Scientist: The binder covers a patch of strands, loops and helix on a HicB-like antitoxin domain protein, with a hydrophobic middle and acidic edges.

The target is: MIRTYQYYAIFNFAEDGINVTFPDLPGCITCGDSVDEALLMAKEALELFLDGEPVEDIPPPQWLMPELLNLKDKAYLIEASITYY

The starting nanobody is: EVQLVESGGGLVQPGGSLRLSCAASGVTVSTVDIGWFRQAPGKGREFVATHLRHKGKWRTNYADSVKGRFTISRDNAGNSVYLQMNSLRAEDTAVYYCLFIGRRSDGGRRARYYWGQGTQVTVSS

In silico complex, binder last:
Amino acid sequence: MIRTYQYYAIFNFAEDGINVTFPDLPGCITCGDSVDEALLMAKEALELFLDGEPVEDIPPPQWLMPELLNLKDKAYLIEASITYY
Amino acid sequence: EVQLVESGGGLVQPGGSLRLSCAASGVTVSTVDIGWFRQAPGKGREFVATHLRHKGKWRTNYADSVKGRFTISRDNAGNSVYLQMNSLRAEDTAVYYCLFIGRRSDGGRRARYYWGQGTQVTVSS
């Protein structure tokens, strides 16, 4: 069975790259050197995070559009699909 | 068995400093990504600082609210991680948790997430 999950990630644009966090998933973190790379890294981090959690422990997405605190921040909706056997 | 034990929390006046420690056993600090998170009463656990390996290099990231005041560091010899907190403010009051993410040595598993039990930091007059 395949389940699809969608969470917003916050991309913080710093001098040395892009830092990625998920407000609804503490500990789901990564980084990238460009937006395209950071999108791929965010998907991978989300997949790793969700694959390591029992389904009952996965918090529902609650992010509301967009109380971004920094002009350098952008929100991206990240999708991950997890296969359950 | 992996265990992470935070210490160094306490009560401090605004403008003061604290140094949080996260001592690890069952895992080697030099092989994992690390971070500090905090949870204020009635709120979710939020990102504070991370030190992630990316393309063979370590990258440090701080939440905007703590930049310039907090410093994350590693002590590989003592198998520990630190968070130096300076110029503390009332809004820094929270339970602080360390996080270790083991990604690269797992072979068959992609990631393991280890959380400490937390240490309370209270900033109050």
């Amino acid at each position: 069975m395949i389940r699809t999950y969608q969470y917003y990630a916050i991309f913080n644009f710093a001098e040395d790259g892009i830092n990625v966090t998920f407000p609804d998933l503490p500990g789901c973190i990564t980084c990238g050197d460009s937006v395209d790379e950071a999108l791929l890294m965010a998907k991978e981090a989300l997949e790793l995070f969700l694959d390591g959690e029992p389904v009952e422990d996965i918090p529902p997405p609650q992010w509301l559009m967009p109380e971004l605190l920094n002009l350098k921040d952008k929100a991206y909706l990240i999708e991950a699909s997890i296969t359950y056997y | 068995e992996v265990q992470l034990v935070e210490s160094g929390g306490g009560l401090v006046q605004p403008g003061g400093s604290l140094r949080l420690s996260c001592a690890a056993s069952g895992v080697t600090v030099s092989t994992v990504d690390i971070g500090w998170f905090r949870q204020a009463p009635g709120k979710g656990r939020e990102f504070v600082a991370t030190h992630l390996r990316h393309k063979g290099k370590w990258r440090t990231n701080y939440a905007d609210s703590v930049k310039g005041r907090f410093t994350i560091s590693r002590d590989n010899a003592g198998n520990s991680v630190y968070l130096q907190m300076n110029s503390l403010r009332a809004e820094d009051t929270a339970v602080y948790y360390c996080l270790f993410i083991g990604r690269r040595s797992d072979g068959g598993r992609r990631a393991r997430y280890y959380w400490g039990q937390g240490t309370q930091v209270t900033v109050s007059s």

Colleague: Numbering runs sequentially along each chain, without an antibody scheme. Every structure and binding outcome here comes from computed models, not measurements.

Scientist: What outcome is expected from Lys57→Gly + Arg103→Tyr in the binder? Lys57 in CDR2 has no stable contact, and Arg103 in CDR3 grazes the target's Ile29 and Leu48.

Colleague: Probably unchanged binding, so neither is kept. Gly57 makes no lasting contact and Tyr103 only brushes Leu48, though the binder's Arg59 now meets the target's Gly17.

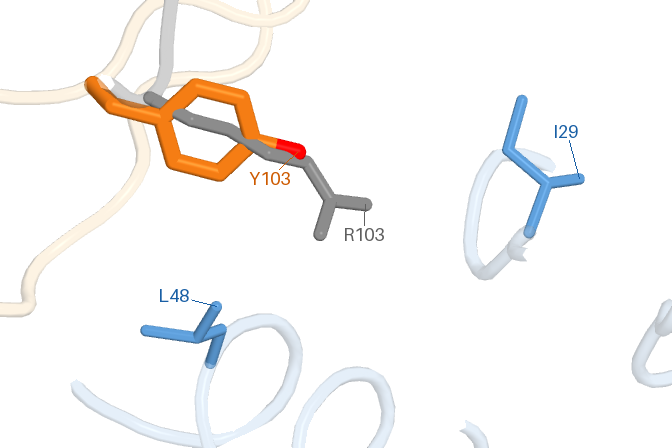
Arg103→Tyr near target Ile29 and Leu48, with the old side chain gray, the new one orange and target residues blue. Each close-up shows one of several predicted models, with close polar atoms joined by dashes; the discussion ignores those that don't recur across predictions.

Scientist: Does Arg53→Asn + Arg103→Tyr push affinity up or down? Arg53 in CDR2 has no regular partner, and Arg103 again skims the target.

Colleague: Up, by prediction, and this becomes the current lead. Asn53 has no partner either and Tyr103 just brushes target Leu48, so contacts don't explain the gain.

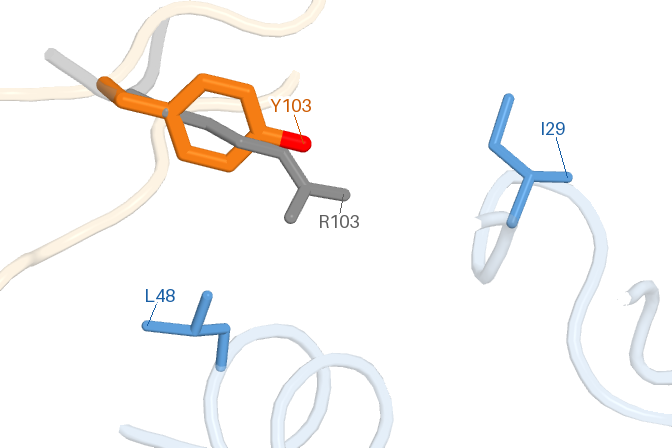
Arg103→Tyr beside target Ile29 and Leu48.

Scientist: Rate Arg110→Lys in CDR3: helps, hurts, or neutral? The arginine grazes target Leu48.

Colleague: Neutral in the model, and not kept. Lysine forms a salt bridge with target Asp51, but an exposed ion pair may barely repay the cost of displacing water.

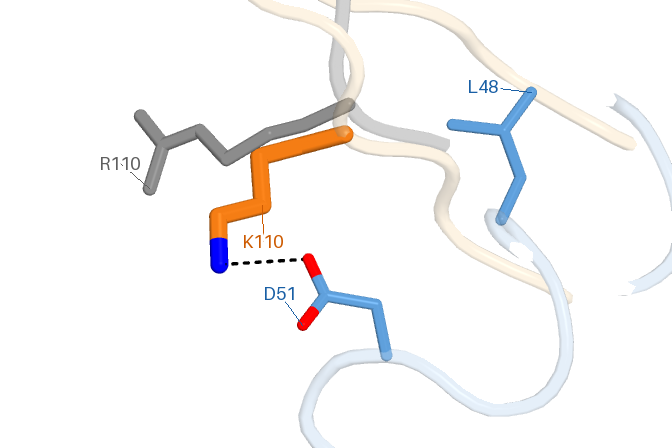
Arg110→Lys with target Leu48 and Asp51.

Scientist: Up, down, or flat for Leu52→Asn + Tyr103→Trp? Leu52 in CDR2 rests on the target's Ile29 and Thr30, while Tyr103 brushes Leu48.

Colleague: Predicted sharply down, with no reliable pose to read contacts from. Polar asparagine may suit that hydrophobic spot poorly, though tryptophan could contribute.

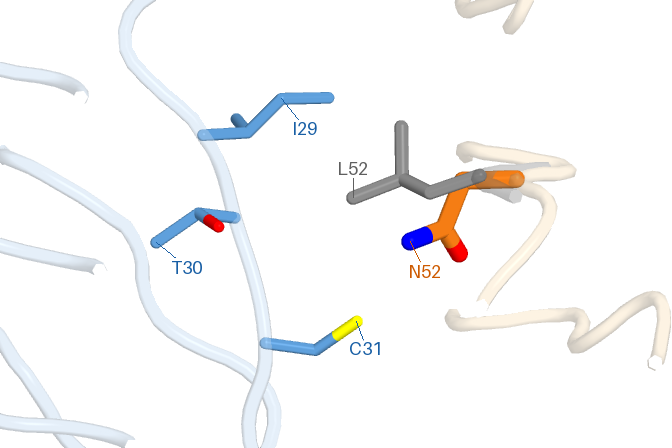
Leu52→Asn with target Ile29, Thr30 and Cys31.

Scientist: What should we expect of Lys55→His + Ala111→Ile? Lys55 in CDR2 forms salt bridges to target Asp33 and Glu37, and Ala111 in CDR3 sits against Leu48.

Colleague: Probably diminished binding. His55 manages only a hydrogen bond to Glu37, while Ile111 still meets Leu48. Losing positive charge beside those acids is a plausible cause, but isn't isolated.

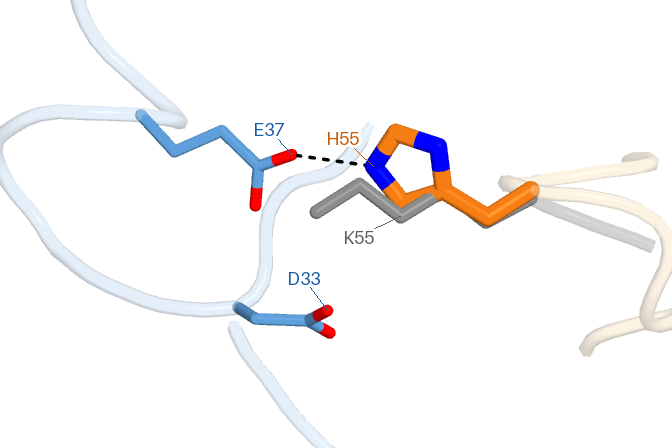
Lys55→His with target Asp33 and Glu37.

Scientist: Which way does Gly102→Glu + Tyr103→Arg move affinity? Gly102 in CDR3 has no steady partner, and Tyr103 skims target Leu48.

Colleague: Neither direction, the model suggests, so the current lead stands. Glu102 finds no partner and Arg103 skims the same leucine, leaving the interface much as before.

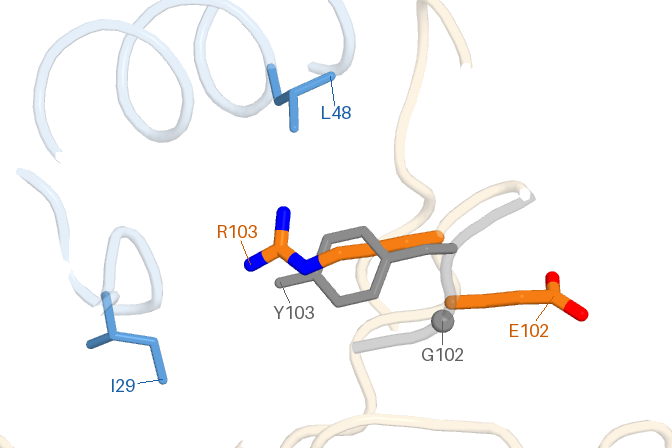
Gly102→Glu + Tyr103→Arg near target Ile29 and Leu48.

Scientist: Does Ser105→Tyr help, hurt, or do neither? This CDR3 serine makes no lasting target contact.

Colleague: It is predicted to help, and joins the current lead. Tyrosine makes no lasting contact either. It might influence the loop's shape, but the contacts offer no explanation.

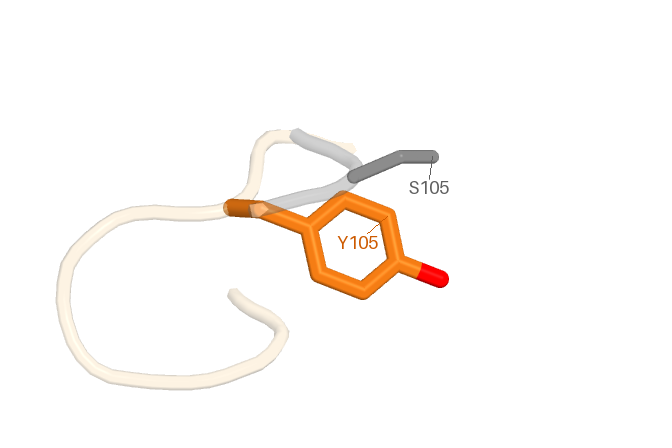
Ser105→Tyr, with the old binder overlaid on the new pose and no target residue close enough to draw.

Scientist: Up, down, or flat for His54→Tyr + Gly102→Asp? His54 in CDR2 lies against target Cys31 and Met41 and hydrogen-bonds to Glu37. Gly102 has no partner.

Colleague: Down, as computed. Tyr54 keeps those contacts and reaches target Gly32 and Asp33, hydrogen-bonding to the latter's backbone. Asp102 finds nothing, and the binder's Arg109 leaves target Leu48. The larger ring or the new acid may displace CDR3.

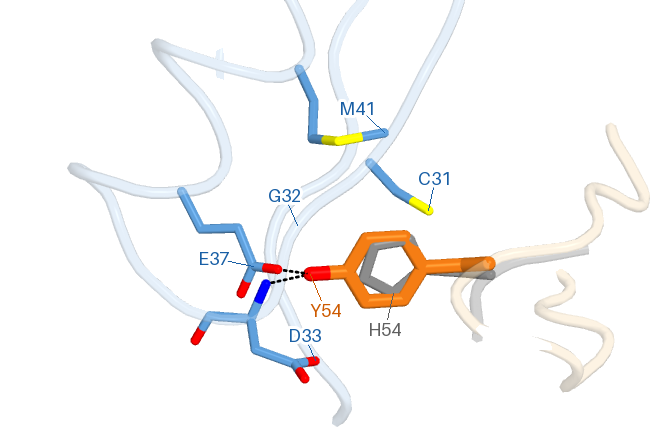
His54→Tyr with target Cys31, Gly32, Asp33, Glu37 and Met41.

Scientist: What is expected from Asn53→Arg + Gly102→Glu? Neither existing residue has a stable target contact.

Colleague: Probably unchanged binding, and neither is kept. The replacements also lack partners, which may be why they are tolerated.

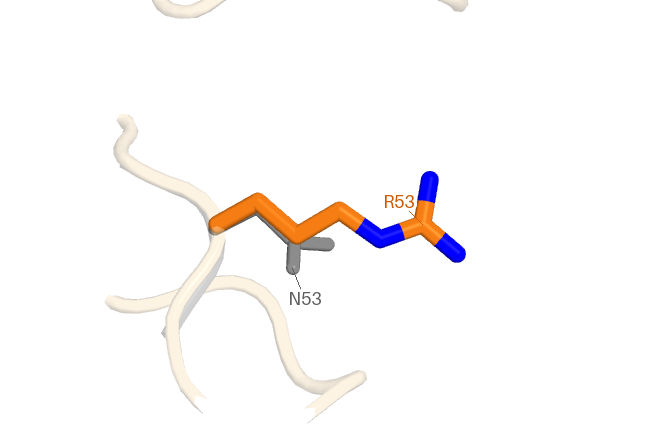
Asn53→Arg, with no target residue near enough to show.

Scientist: I'd like your view on Thr50→Ser + Leu52→Tyr, both in CDR2. Thr50 presses on target Ile29, and Leu52 on Ile29 and Thr30.

Colleague: Predicted affinity falls steeply. Ser50 only grazes Ile29, while Tyr52 keeps leucine's contacts, reaches Cys31 and hydrogen-bonds to Thr30. The ring may be too bulky to sit well against this strand.

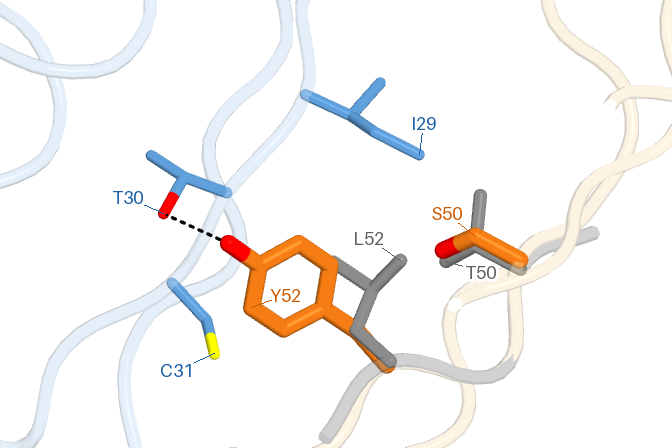
Thr50→Ser + Leu52→Tyr with target Ile29, Thr30 and Cys31.

Scientist: How would you rate Thr50→Ser + Arg110→Lys? Thr50 rests on target Ile29, and Arg110 now brushes Leu48 and Asp51.

Colleague: It helps in the model, and both enter the current lead. Ser50 eases off Ile29 and Lys110 makes a salt bridge with Asp51. Lysine alone was neutral in an earlier background, so the smaller serine, or the combination, may matter.

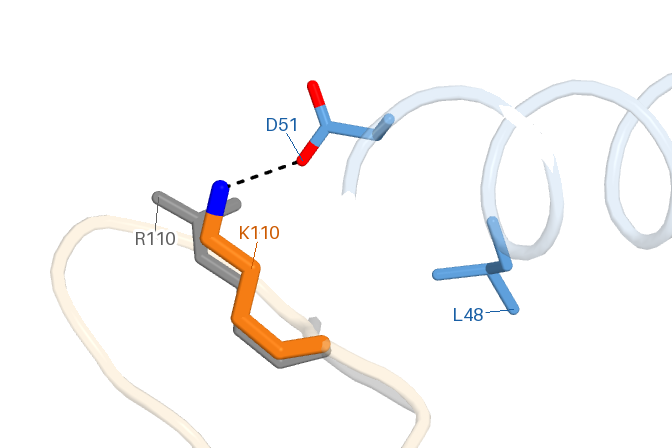
Arg110→Lys beside target Leu48 and Asp51.

Scientist: Up, down, or flat for Leu52→Ala + Ile101→Asp? Leu52 covers target Ile29 and Thr30, and Ile101 in CDR3 also leans on Ile29.

Colleague: Far down, by prediction, and the model cannot place the binder with confidence. Shrinking one side chain and charging the other probably strips the hydrophobic cover from Ile29.

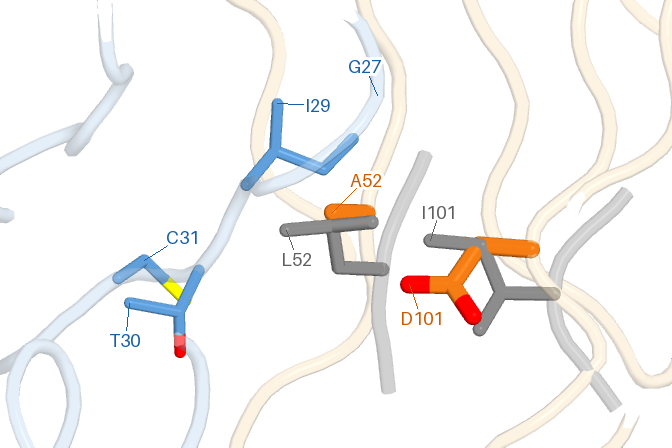
Leu52→Ala + Ile101→Asp with target Gly27, Ile29, Thr30 and Cys31.

Scientist: What is the likely outcome of Arg109→Phe + Tyr113→Val in CDR3? Arg109 pairs with target Glu44 and lies on Leu48. Tyr113 rests on Gly27 and Phe49.

Colleague: Probably much diminished binding. Phe109 loses the salt bridge and merely grazes Leu48 and Asp51, while Val113 keeps only Phe49. Binder Phe37 also leaves target Gly27, and Lys110 loses its bridge to Asp51. Lost charge and lost ring packing could both contribute.

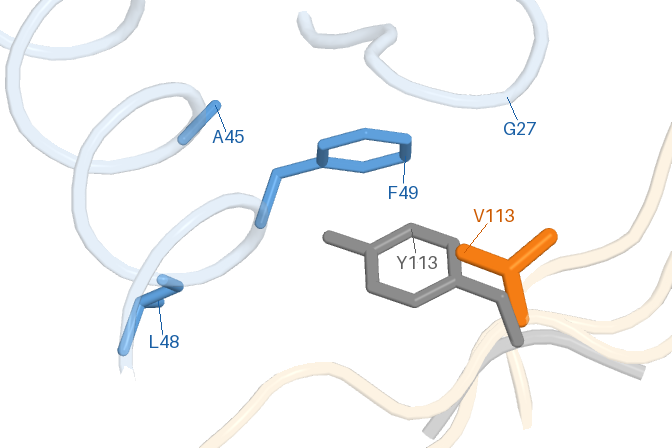
Tyr113→Val with target Gly27, Ala45, Leu48 and Phe49.

Scientist: Does Ser50→Thr + Tyr103→Arg raise or lower affinity? Ser50 skims target Ile29, and Tyr103 skims Leu48.

Colleague: The prediction is far lower. Thr50 presses on Ile29 again, and Arg103 has no steady partner. Binder Arg59 gains a hydrogen bond to target Gly32's backbone, but Asp64 loses one to target Asn12, and Arg109 leaves target Leu48. Arg103 was tolerated in an earlier pair, so threonine's methyl may shift the fit, though this step can't separate them.

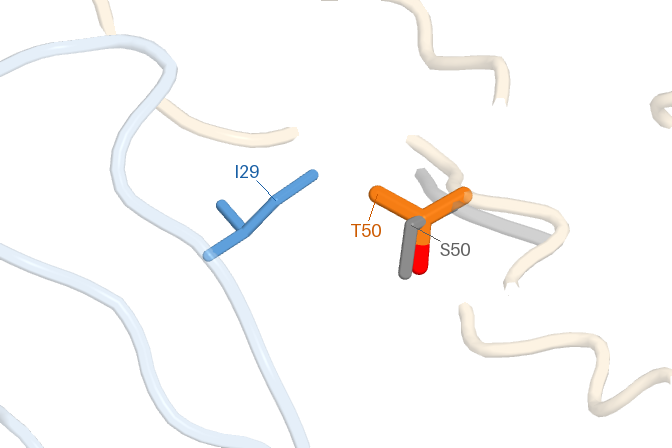
Ser50→Thr with target Ile29.

Scientist: Rate Asn53→Arg + Lys110→Arg. Asn53 has no partner, and Lys110 holds its salt bridge to target Asp51.

Colleague: Neutral, as modelled, so the current lead stays. Arg53 remains free and Arg110 only brushes Leu48 and Asp51, suggesting that bridge is dispensable.

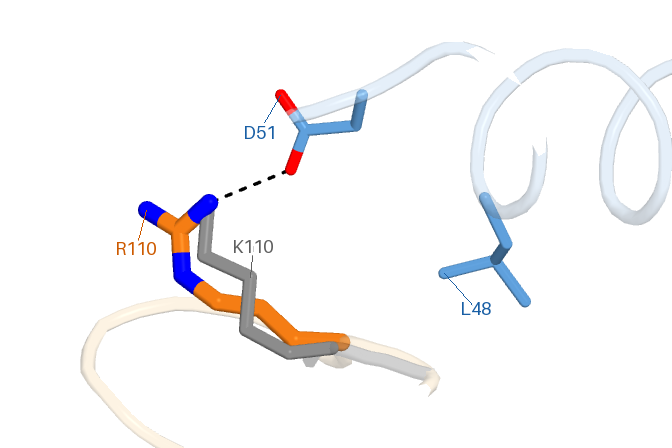
Lys110→Arg with target Leu48 and Asp51.

Scientist: Up, down, or flat for Lys110→Val + Tyr113→Gln? Lys110 pairs with target Asp51, and Tyr113 covers Gly27 and Phe49.

Colleague: Predicted down. Val110 touches Asp51 without a charge to offer, and Gln113 retains tyrosine's partners. Binder Phe37 leaves target Gly27, and Asp64 loses its hydrogen bond to target Asn70. Glutamine may fill the ring's space imperfectly.

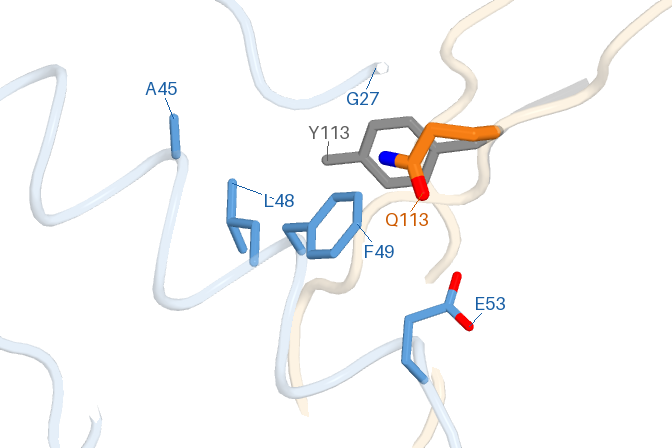
Tyr113→Gln with target Gly27, Ala45, Leu48, Phe49 and Glu53.

Scientist: What do you expect from Lys110→Arg + Tyr113→Val? Again, the old residues meet target Asp51, and Gly27 and Phe49, respectively.

Colleague: Probably much weaker binding. Arg110 moves to the target's Gly52, and Val113 still reaches Gly27 and Phe49. Since Arg110 was tolerated before, the likelier cause is valine's small surface replacing a broad ring.

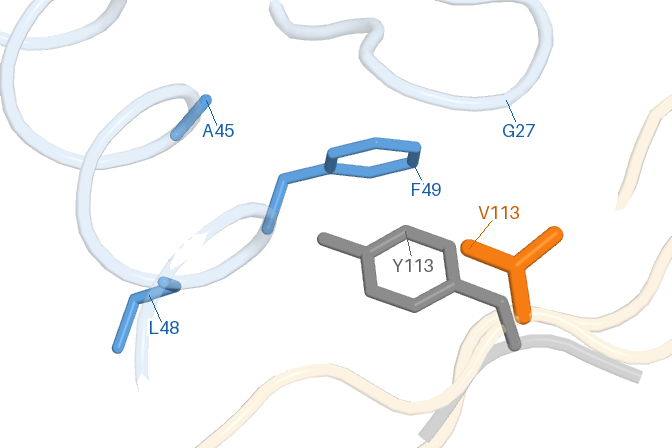
Tyr113→Val beside target Gly27, Ala45, Leu48 and Phe49.

Scientist: Which way does Leu52→Met + His54→Tyr push affinity? Leu52 sits on target Ile29 and Thr30, while His54 meets Cys31 and Met41 and hydrogen-bonds to Glu37.

Colleague: Down, in the model. Met52 keeps leucine's contacts, and Tyr54 again adds Gly32 and Asp33, including the backbone hydrogen bond. Both Tyr54 variants fare worse, hinting at crowding, though neither tests it alone.

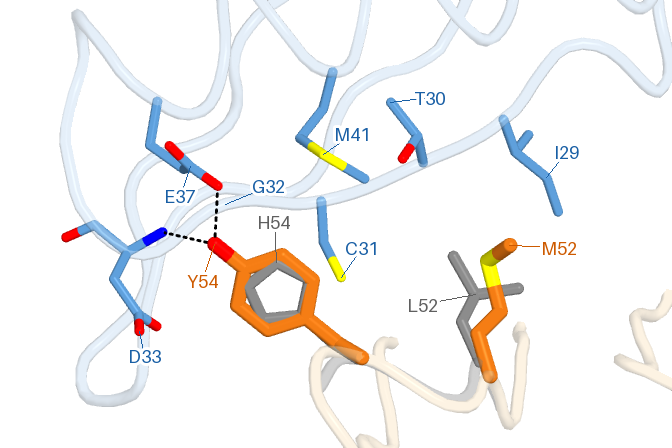
Leu52→Met + His54→Tyr with target Ile29, Thr30, Cys31, Gly32, Asp33, Glu37 and Met41.

Scientist: Does Tyr113→Ala help, hurt, or do neither? The ring lies against target Gly27 and Phe49.

Colleague: It is predicted to hurt badly. Alanine hardly reaches either. Binder Lys110 trades target Asp51 for a salt bridge to Glu53 and a hydrogen bond to Phe49's backbone. Binder Phe37 loses target Gly27, and Lys55 its bridge to target Asp33. This lone substitution suggests the ring steadies the wider interface.

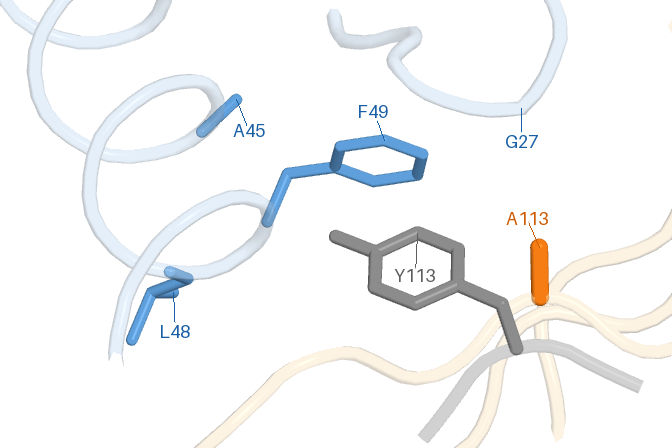
Tyr113→Ala with target Gly27, Ala45, Leu48 and Phe49.

Scientist: Which design comes out best overall?

Colleague: The one carrying Thr50→Ser + Arg53→Asn + Arg103→Tyr + Ser105→Tyr + Arg110→Lys. Its modelled interface is confident, and its predicted binding is far better than the start's.

Its sequence is: EVQLVESGGGLVQPGGSLRLSCAASGVTVSTVDIGWFRQAPGKGREFVASHLNHKGKWRTNYADSVKGRFTISRDNAGNSVYLQMNSLRAEDTAVYYCLFIGYRYDGGRKARYYWGQGTQVTVSS

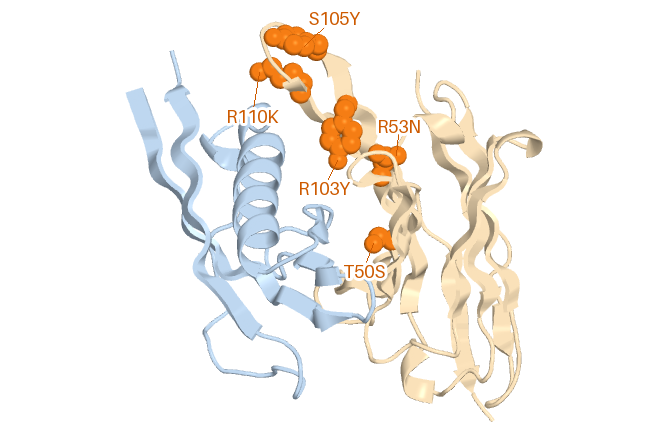
The final complex, with the target pale blue, the binder pale orange and side chains differing from the start as orange spheres.

Scientist: So what does this target want from a binder?

Colleague: The predictions favor a close hydrophobic fit in the middle. The clearest case is aromatic Tyr113 against target Gly27 and Phe49. Paired substitutions also point to Leu52 and Ile101 over target Ile29, with small Ser50 alongside. Framework Phe37 and Trp115 cover target Pro26 and Gly27, though they go untested.

Around the edge, the models favor positive side chains facing the target's acids: Lys55 at Asp33 and Glu37, Arg109 at Glu44, and the untested Arg59 at Asp16 and Asp33. Compact His54 suits target Glu37, and binder position 110 accepts lysine or arginine. Tyr105 helps for reasons the contacts don't reveal.

The predictions argue against shrinking Tyr113 and, less directly, against replacing Leu52, putting charge at 101, enlarging His54, or removing the charges at 55 and 109. Extra contacts alone do not ensure better predicted binding.